User: How can a small helical binder grip a site where greasy leucines and a phenylalanine lie among charged side chains? The target is a gamma-glutamylcyclotransferase family protein.

Target sequence: MTDRSLPFFVYGTLRPGQRNHAHFLGGHCARIQPAVLPGALLHEGPGYPYLVADPDPRRRVHGELVTVRPGEFAQVLAALDLLEECRPDGSGLYVRRPLPVTVTTADSSTDTGATGTPGPGPTEQVTAWVYLAGPDEAARLRANPAPIASGSWPDPR

Starting minibinder: GISEEDIKILRKNARRALYYIKLYEEYKFADPARFGNLLKVVKKYSKNSDDDILKEIIETLKEAVNSKDYDEEEKEKLIEKLEYLVKKYLAQ

Backbone model:
């Protein structure tokens, strides 16, 4: 039972510049792209965010799509599943799901000014591994929400 | 004593501690915030327990929360002690 080699959508402590990125992803990434997960809501947790599916597709979570270097996927997956307490029976702190995320192919073209017209570039959907709050945490958060309205963690506001 | 539901919560968090211990053993990763969260839960749900192993786990977690200045040998001894206690608790 081999998990598919998919990129990871990161939205919390694994984001570039956040406290777990260097240790678990540093040197393992072939590509890091800005990305958005629709139909999800962030909640503040105890030093890290929780992500819960939300029926409103306009709810969006901001993060990055991380593509692991060839040949390194299995070791990175094992480390991240351990970090997130992602248990095979779904009883852990997080569960891992393949979900479509939106990635823009436009980058910092506004800085270089090559075209001079910074419009939204083409977007694409990429299936990514996403860690969501496990069932106990999701139930607690639905009963006592701690929403991060910006959809970004750390909350810039 | 403590309720059966409190025991289930304590055992769940003891198994979570084993995940954090494995993170240190395999990746040399120890996050004081995670140990702090464990400490809060164990203290809350063991408040009416007279289990000496839980009391030792609490003291060891307090040390882990305050271990940012520990060298690697000190961290290894601390993690080994926590592993021993957690495994002993789960074996009950």
């Amino acid at each position: 039972m081999t998990d598919r080699s998919l990129p990871f959508f990161v939205y919390g402590t694994l984001r570039p510049g956040q406290r777990n990125h260097a240790h678990f992803l540093g040197g393992h990434c072939a590509r890091i792209q800005p990305a958005v997960l629709p139909g999800a809501l962030l909640h503040e947790g105890p030093g890290y965010p929780y992500l819960v599916a939300d029926p409103d597709p306009r709810r969006r979570v901001h993060g990055e799509l991380v593509t692991v270097r060839p040949g390194e996927f299995a070791q990175v997956l094992a480390a991240l599943d351990l970090l997130e307490e992602c248990r095979p029976d779904g009883s852990g702190l997080y569960v891992r799901r393949p979900l479509p995320v939106t990635v823009t192919t436009a980058d910092s073209s506004t800085d270089t000014g090559a075209t001079g017209t910074p419009g939204p570039g083409p977007t694409e959907q990429v299936t990514a591994w996403v860690y969501l709050a496990g069932p106990d945490e999701a139930a607690r958060l639905r009963a006592n929400p701690a929403p991060i309205a910006s959809g970004s963690w750390p909350d810039p506001r | 004593g403590i309720s059966e539901e409190d025991i289930k919560i304590l055992r769940k968090n003891a198994r979570r501690a084993l995940y954090y211990i494995k993170l240190y053993e395999e990746y040399k990763f120890a996050d004081p915030a995670r140990f702090g969260n464990l400490l809060k839960v164990v203290k809350k749900y063991s408040k009416n327990s007279d289990d000496d192993i839980l009391k030792e786990i609490i003291e060891t977690l307090k040390e882990a929360v305050n271990s940012k200045d520990y060298d690697e040998e000190e961290k290894e001894k601390l993690i080994e002690k926590l592993e021993y206690l957690v495994k002993k608790y789960l074996a009950q």

Model: It has to cover the nonpolar surface while giving nearby polar groups partners. The starting design lays its first helix across the target's Phe24, Leu82 and Leu83, with a loop and second helix alongside. All structures and binding changes here are computed, not measured. Each trial mutates the best binder so far, the reference.

User: The binder's Phe29, in the loop, rests against the target's Asn20, His23, Phe24 and Leu83. Does phenylalanine 29 to leucine strengthen the hold?

Model: No, predicted binding gets weaker. Leucine keeps only Phe24, although the binder's Ala33 gains contact with the target's Tyr48. The broad ring probably covers this patch better.

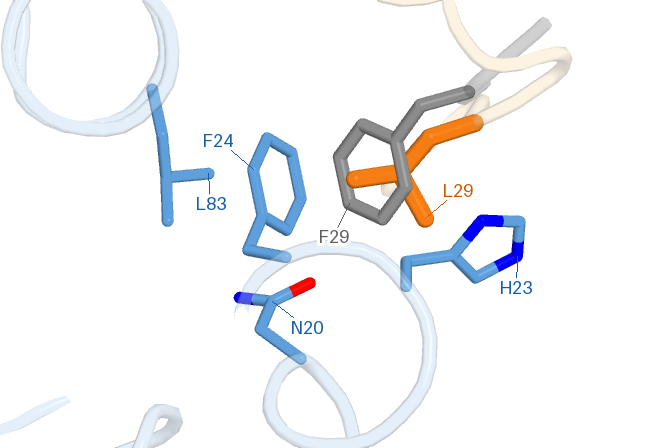
Phenylalanine 29 to leucine beside Asn20, His23, Phe24 and Leu83, with the old side chain gray, the new one orange and target residues blue. Dashes in these pictures mark polar contacts in a single prediction; the text counts only contacts that most of the models share.

User: Arg15, in the first helix, lies near the target's Arg87. Arg34, in the second, contacts the target's Leu83 and hydrogen-bonds to its backbone. Do arginine 15 to lysine and arginine 34 to glutamine together improve or spoil binding?

Model: They improve predicted binding, and both enter the reference. Lys15 only grazes Arg87, and Gln34 only grazes Leu83. The binder's Lys12 gains a backbone hydrogen bond with Arg87, while its Tyr27 leaves the target's Phe24. Less repulsion from Arg87 may help, but this trial cannot separate the mutations.

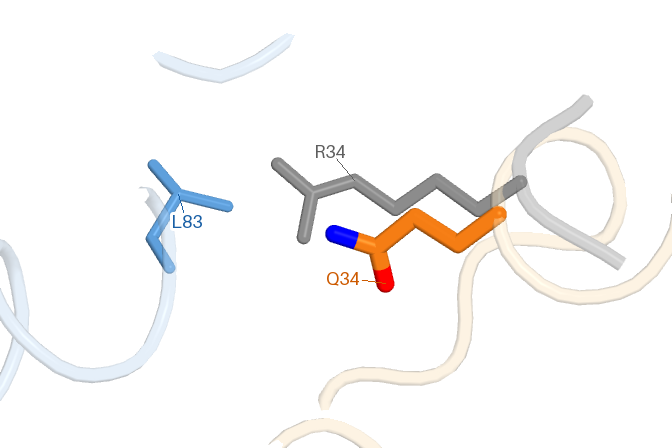
Arginine 34 to glutamine beside the target's Leu83.

User: With phenylalanine 29 to aspartate, replacing the ring against the target's Phe24 and its neighbors, would the binder hold more firmly?

Model: No, far less firmly in the prediction, which finds no reliable binding arrangement. A small, charged side chain probably suits this largely nonpolar patch poorly.

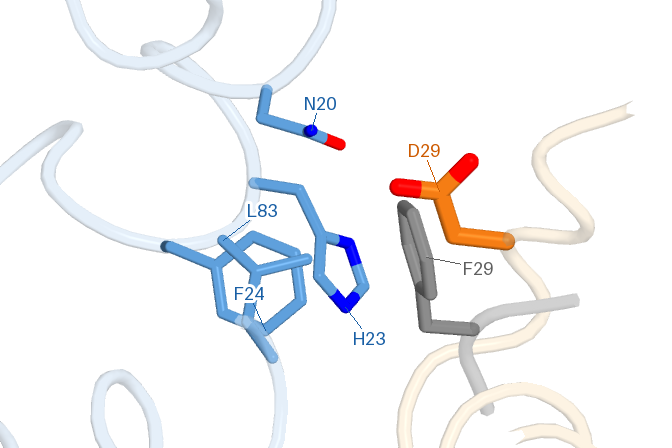
Phenylalanine 29 to aspartate beside the target's Asn20, His23, Phe24 and Leu83.

User: Tyr27, late in the first helix, touches the target's Ala79 and Leu82 and has a backbone hydrogen bond with its His23. Does tyrosine 27 to glutamine retain less affinity than the reference?

Model: No, it is predicted to hold more, and becomes the reference. Gln27 merely brushes His23 and Ala79, so the contacts don't explain the gain.

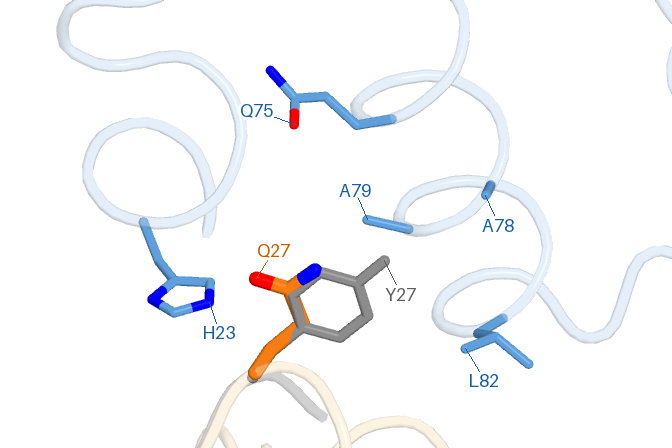
Tyrosine 27 to glutamine near the target's His23, Ala79 and Leu82.

User: The loop's Asp31 forms a salt bridge with the target's Arg19. Does aspartate 31 to methionine strengthen binding?

Model: No, predicted binding gets much weaker, with no dependable placement. Neutral methionine cannot replace the charge pairing, a likely cause.

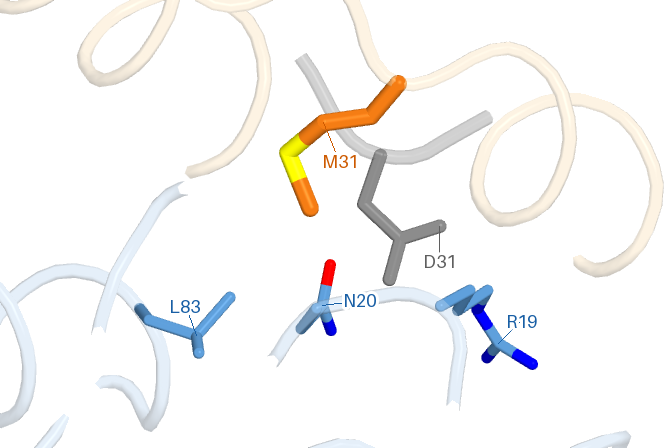
Aspartate 31 to methionine near the target's Arg19, Asn20 and Leu83.

User: Lys22, in the first helix, lies against the target's Leu82. Does lysine 22 to isoleucine tend to help or harm?

Model: It harms predicted binding badly, leaving the complex uncertain. Lysine's long, flexible chain may cover Leu82 while keeping its charge in water, which branched isoleucine cannot mimic.

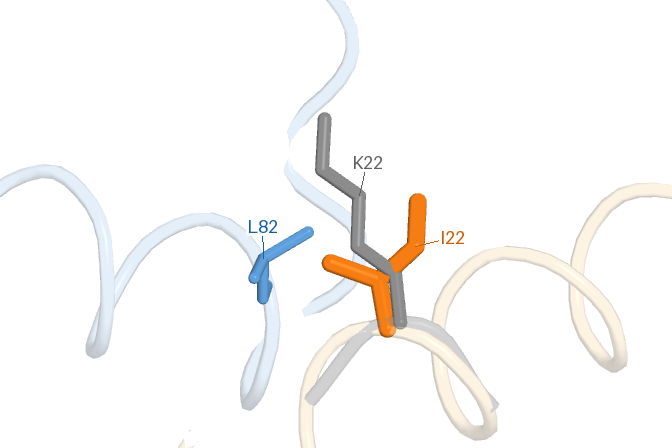
Lysine 22 to isoleucine, overlaid on the earlier pose beside the target's Leu82.

User: Ala33, in the second helix, just brushes the target's Arg19. Would alanine 33 to proline give a firmer hold?

Model: No, a far looser one is predicted, without a convincing pose. Proline lacks a backbone amide hydrogen and restricts the chain, so it may distort this junction of loop and helix.

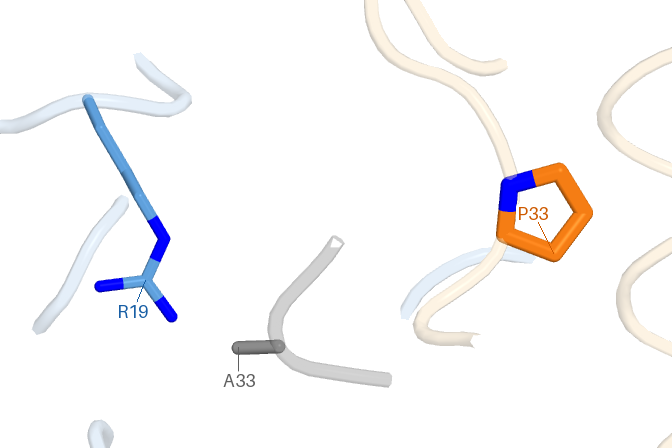
Alanine 33 to proline, overlaid on the earlier pose near the target's Arg19.

User: Tyr19, in the first helix, contacts the target's Leu82, Glu85 and Arg87, and Lys22 shares Leu82. Does tyrosine 19 to phenylalanine with lysine 22 to tyrosine retain less affinity?

Model: Yes, far less by prediction, and no pose is trustworthy. Two rings might crowd Leu82, but this trial alone cannot assign blame.

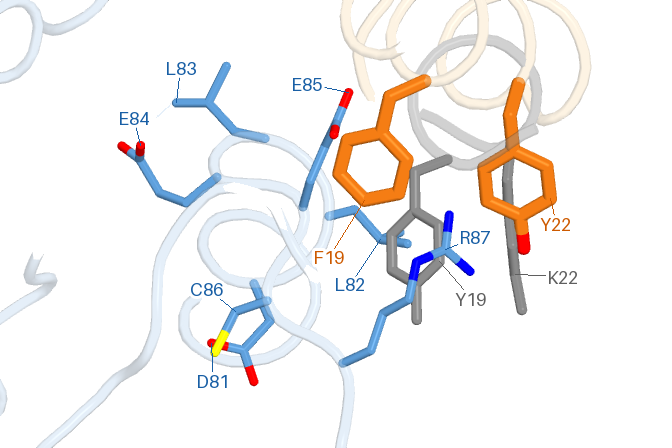
Tyrosine 19 to phenylalanine and lysine 22 to tyrosine beside the target's Asp81 through Arg87.

User: Glu26, in the first helix, hardly reaches the target's Leu82. Does glutamate 26 to isoleucine strengthen the grip?

Model: No, modelled binding weakens. Isoleucine hardly reaches it either, so the contacts offer no explanation.

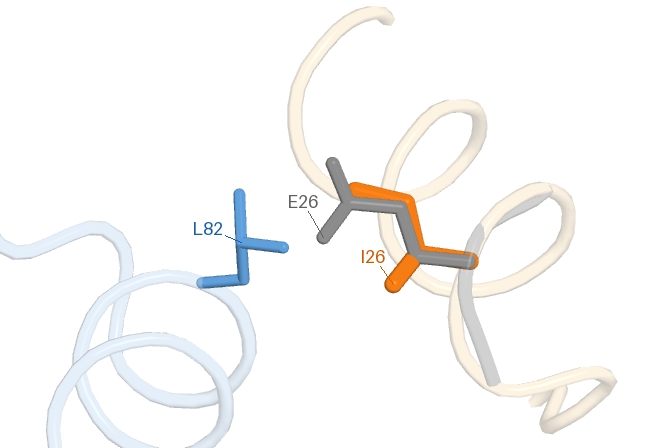
Glutamate 26 to isoleucine near the target's Leu82.

User: In the current reference, Gln34 hydrogen-bonds to the backbone of the target's Leu83. Does glutamine 34 to methionine improve or spoil binding?

Model: It spoils predicted binding severely. Methionine only skims Leu83, the binder shifts, and its Arg16 stops packing against the target's Glu85. The lost hydrogen bond may have helped hold the binder in position.

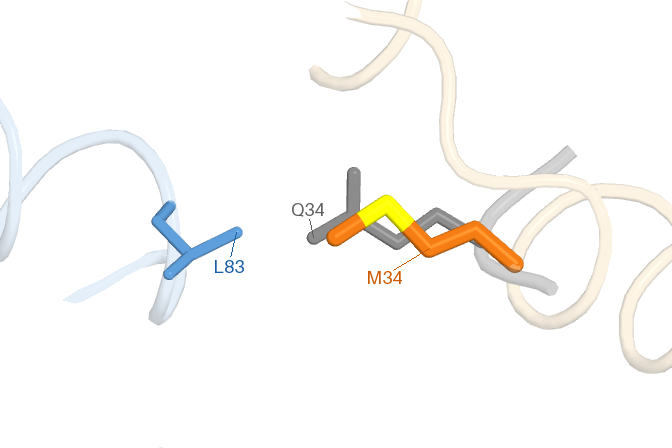
Glutamine 34 to methionine beside the target's Leu83.

User: Would tyrosine 19 to phenylalanine alone, at the ring touching the target's Leu82, Glu85 and Arg87, hold more firmly?

Model: No, less firmly in the model. All three contacts remain, so they don't explain the loss, though a ring with a polar group may suit these surroundings better. The earlier pair fares worse still, suggesting that Tyr22 adds harm there.

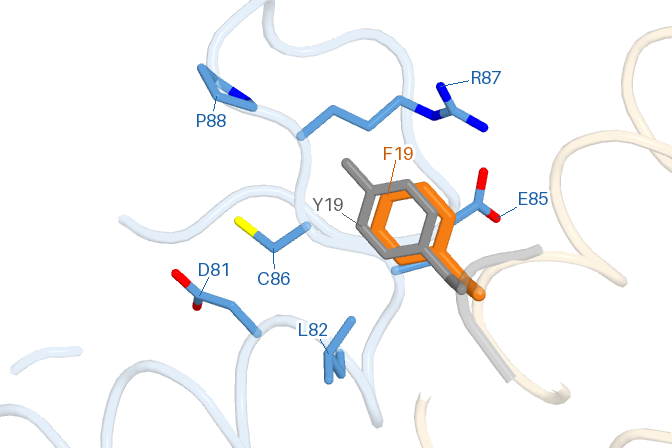
Tyrosine 19 to phenylalanine beside the target's Leu82, Glu85 and Arg87.

User: Asp31 pairs with the target's Arg19, and Gln34 bonds to its Leu83 backbone. Does aspartate 31 to glutamate with glutamine 34 to glutamate retain less affinity?

Model: Yes, much less is expected, and the binder finds no settled position. Glu31 keeps the charge but lengthens the reach, while Glu34 cannot donate a hydrogen bond. Either could be responsible.

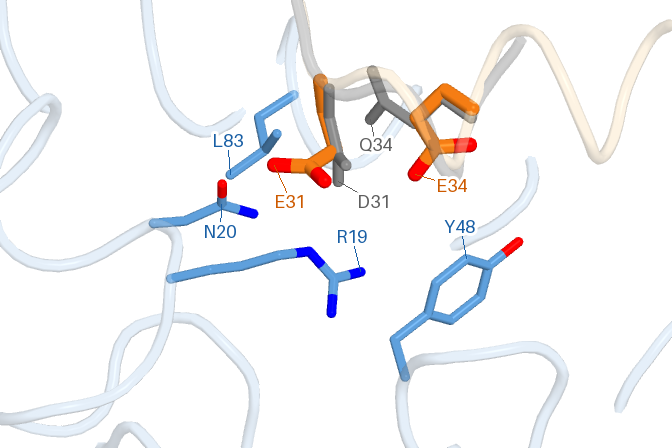
Aspartate 31 to glutamate and glutamine 34 to glutamate, overlaid on the earlier pose near the target's Arg19 and Leu83.

User: Does aspartate 31 to tryptophan, at the salt bridge to the target's Arg19, strengthen binding?

Model: No, computed binding falls sharply, with no reliable pose. Tryptophan can stack against arginine, but apparently that is no substitute for the small acid.

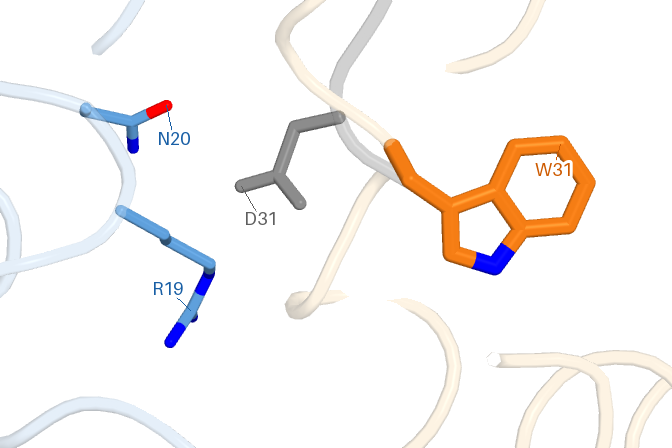
Aspartate 31 to tryptophan near the target's Arg19 and Asn20.

User: Lys22 meets the target's Leu82, and Phe29 now meets its Asn20, His23 and Phe24. Do lysine 22 to aspartate and phenylalanine 29 to asparagine help or harm?

Model: They greatly harm predicted binding, and the arrangement becomes uncertain. Both remove nonpolar surface, a plausible cause, though their shares are unknown.

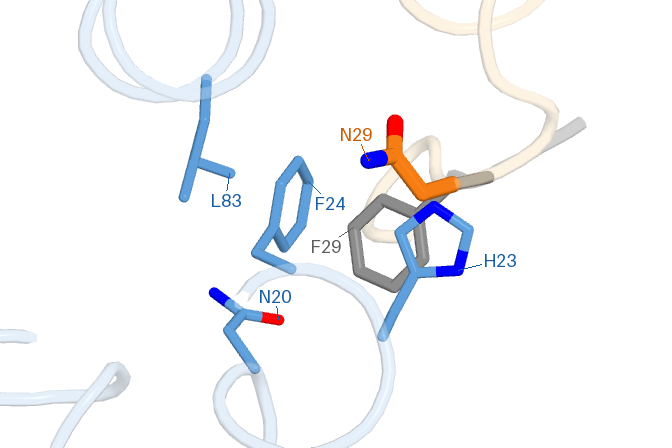
Phenylalanine 29 to asparagine, overlaid on the earlier pose beside the target's Asn20, His23, Phe24 and Leu83.

User: Lys22 rests on the target's Leu82, which Glu26 grazes. With lysine 22 to glutamate and glutamate 26 to isoleucine, would the hold be firmer?

Model: No, the predicted hold is far weaker, without a credible pose. Ile26 alone costs less, so the charge reversal at 22 probably adds damage.

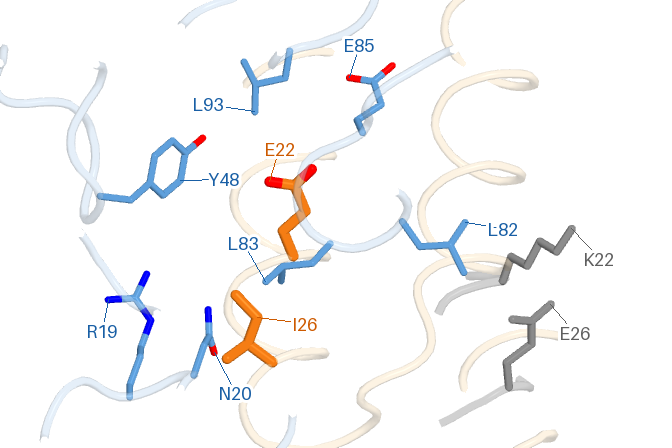
Lysine 22 to glutamate and glutamate 26 to isoleucine, overlaid on the earlier pose with the target's Leu82, Leu83 and Glu85.

User: Does lysine 22 to isoleucine with aspartate 31 to lysine, changing the contacts with the target's Leu82 and Arg19 respectively, retain less affinity?

Model: Yes, far less in the model, which cannot place the binder reliably. Lys31 would face a like charge, but Ile22 is already very damaging alone, so the effect of Lys31 is unclear.

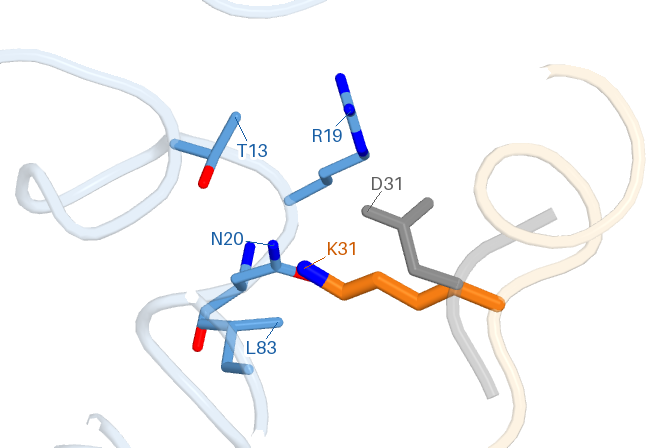
Aspartate 31 to lysine, overlaid on the earlier pose near the target's Arg19, Asn20 and Leu83.

User: Does tyrosine 19 to tryptophan, against the target's Leu82, Glu85 and Arg87, strengthen the hold?

Model: Yes, predicted binding is much stronger, making this the reference. Trp19 keeps all three contacts and hydrogen-bonds to the Leu82 backbone. The binder's Glu26 now packs against Leu82, and its Lys15 and Gln27 gain backbone hydrogen bonds with the target's Arg87 and His23, respectively. Its Asn37 loses a hydrogen bond to the target's Pro46 backbone. The indole probably helps by combining a broad surface with a well-placed donor, which phenylalanine lacks.

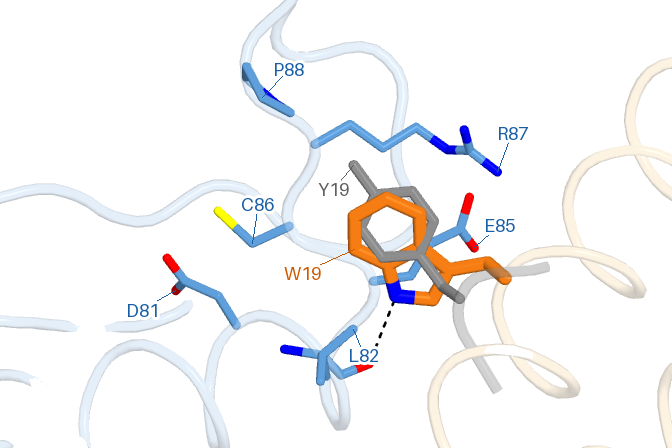
Tyrosine 19 to tryptophan beside the target's Leu82, Glu85 and Arg87.

User: Gln34 still bonds to the target's Leu83 backbone. Does glutamine 34 to arginine, the starting residue, improve or spoil binding?

Model: It spoils predicted binding. Arginine keeps that bond, touches the target's Tyr48 and Leu93, and forms a salt bridge with its Glu84. The added contacts don't explain the loss, though confining a long, charged side chain may cost more than it returns.

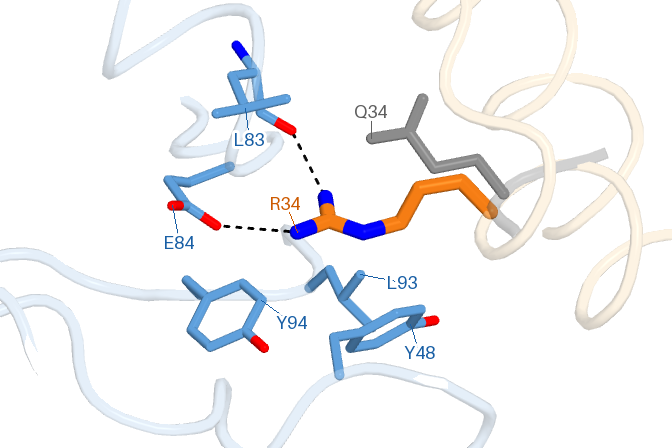
Glutamine 34 to arginine among the target's Tyr48, Leu83, Glu84 and Leu93.

User: Which design is best overall, and what does this target want?

Model: The best carries arginine 15 to lysine, tyrosine 19 to tryptophan, tyrosine 27 to glutamine and arginine 34 to glutamine. It is predicted to bind far better than the start, with a confidently modelled interface.

Final sequence: GISEEDIKILRKNAKRALWYIKLYEEQKFADPAQFGNLLKVVKKYSKNSDDDILKEIIETLKEAVNSKDYDEEEKEKLIEKLEYLVKKYLAQ

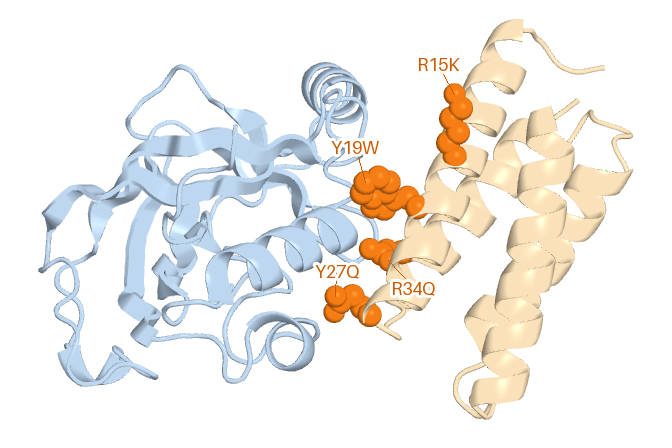
The final complex, with the target pale blue, the binder pale orange and side chains that differ from the start as orange spheres.

The predictions favor a large, hydrogen-bonding ring at binder position 19 and lysine at 22, both against the target's Leu82. In the loop, they favor phenylalanine at 29 against the target's His23 and Phe24, and aspartate at 31 facing its Arg19. Glutamine is preferred at 34, as a neutral donor to the Leu83 backbone, and at 27, beside His23. Lys15 is supported only as part of a pair. The binder's Leu23 covers the nonpolar patch, and its Lys12 and Arg16 pair with the target's Asp136 and Glu85, but these three are untested.

The predictions argue against shrinking the ring at 29, removing the acid at 31, placing proline at 33, or putting greasy side chains at 22, 26 or 34 simply because a target leucine is nearby.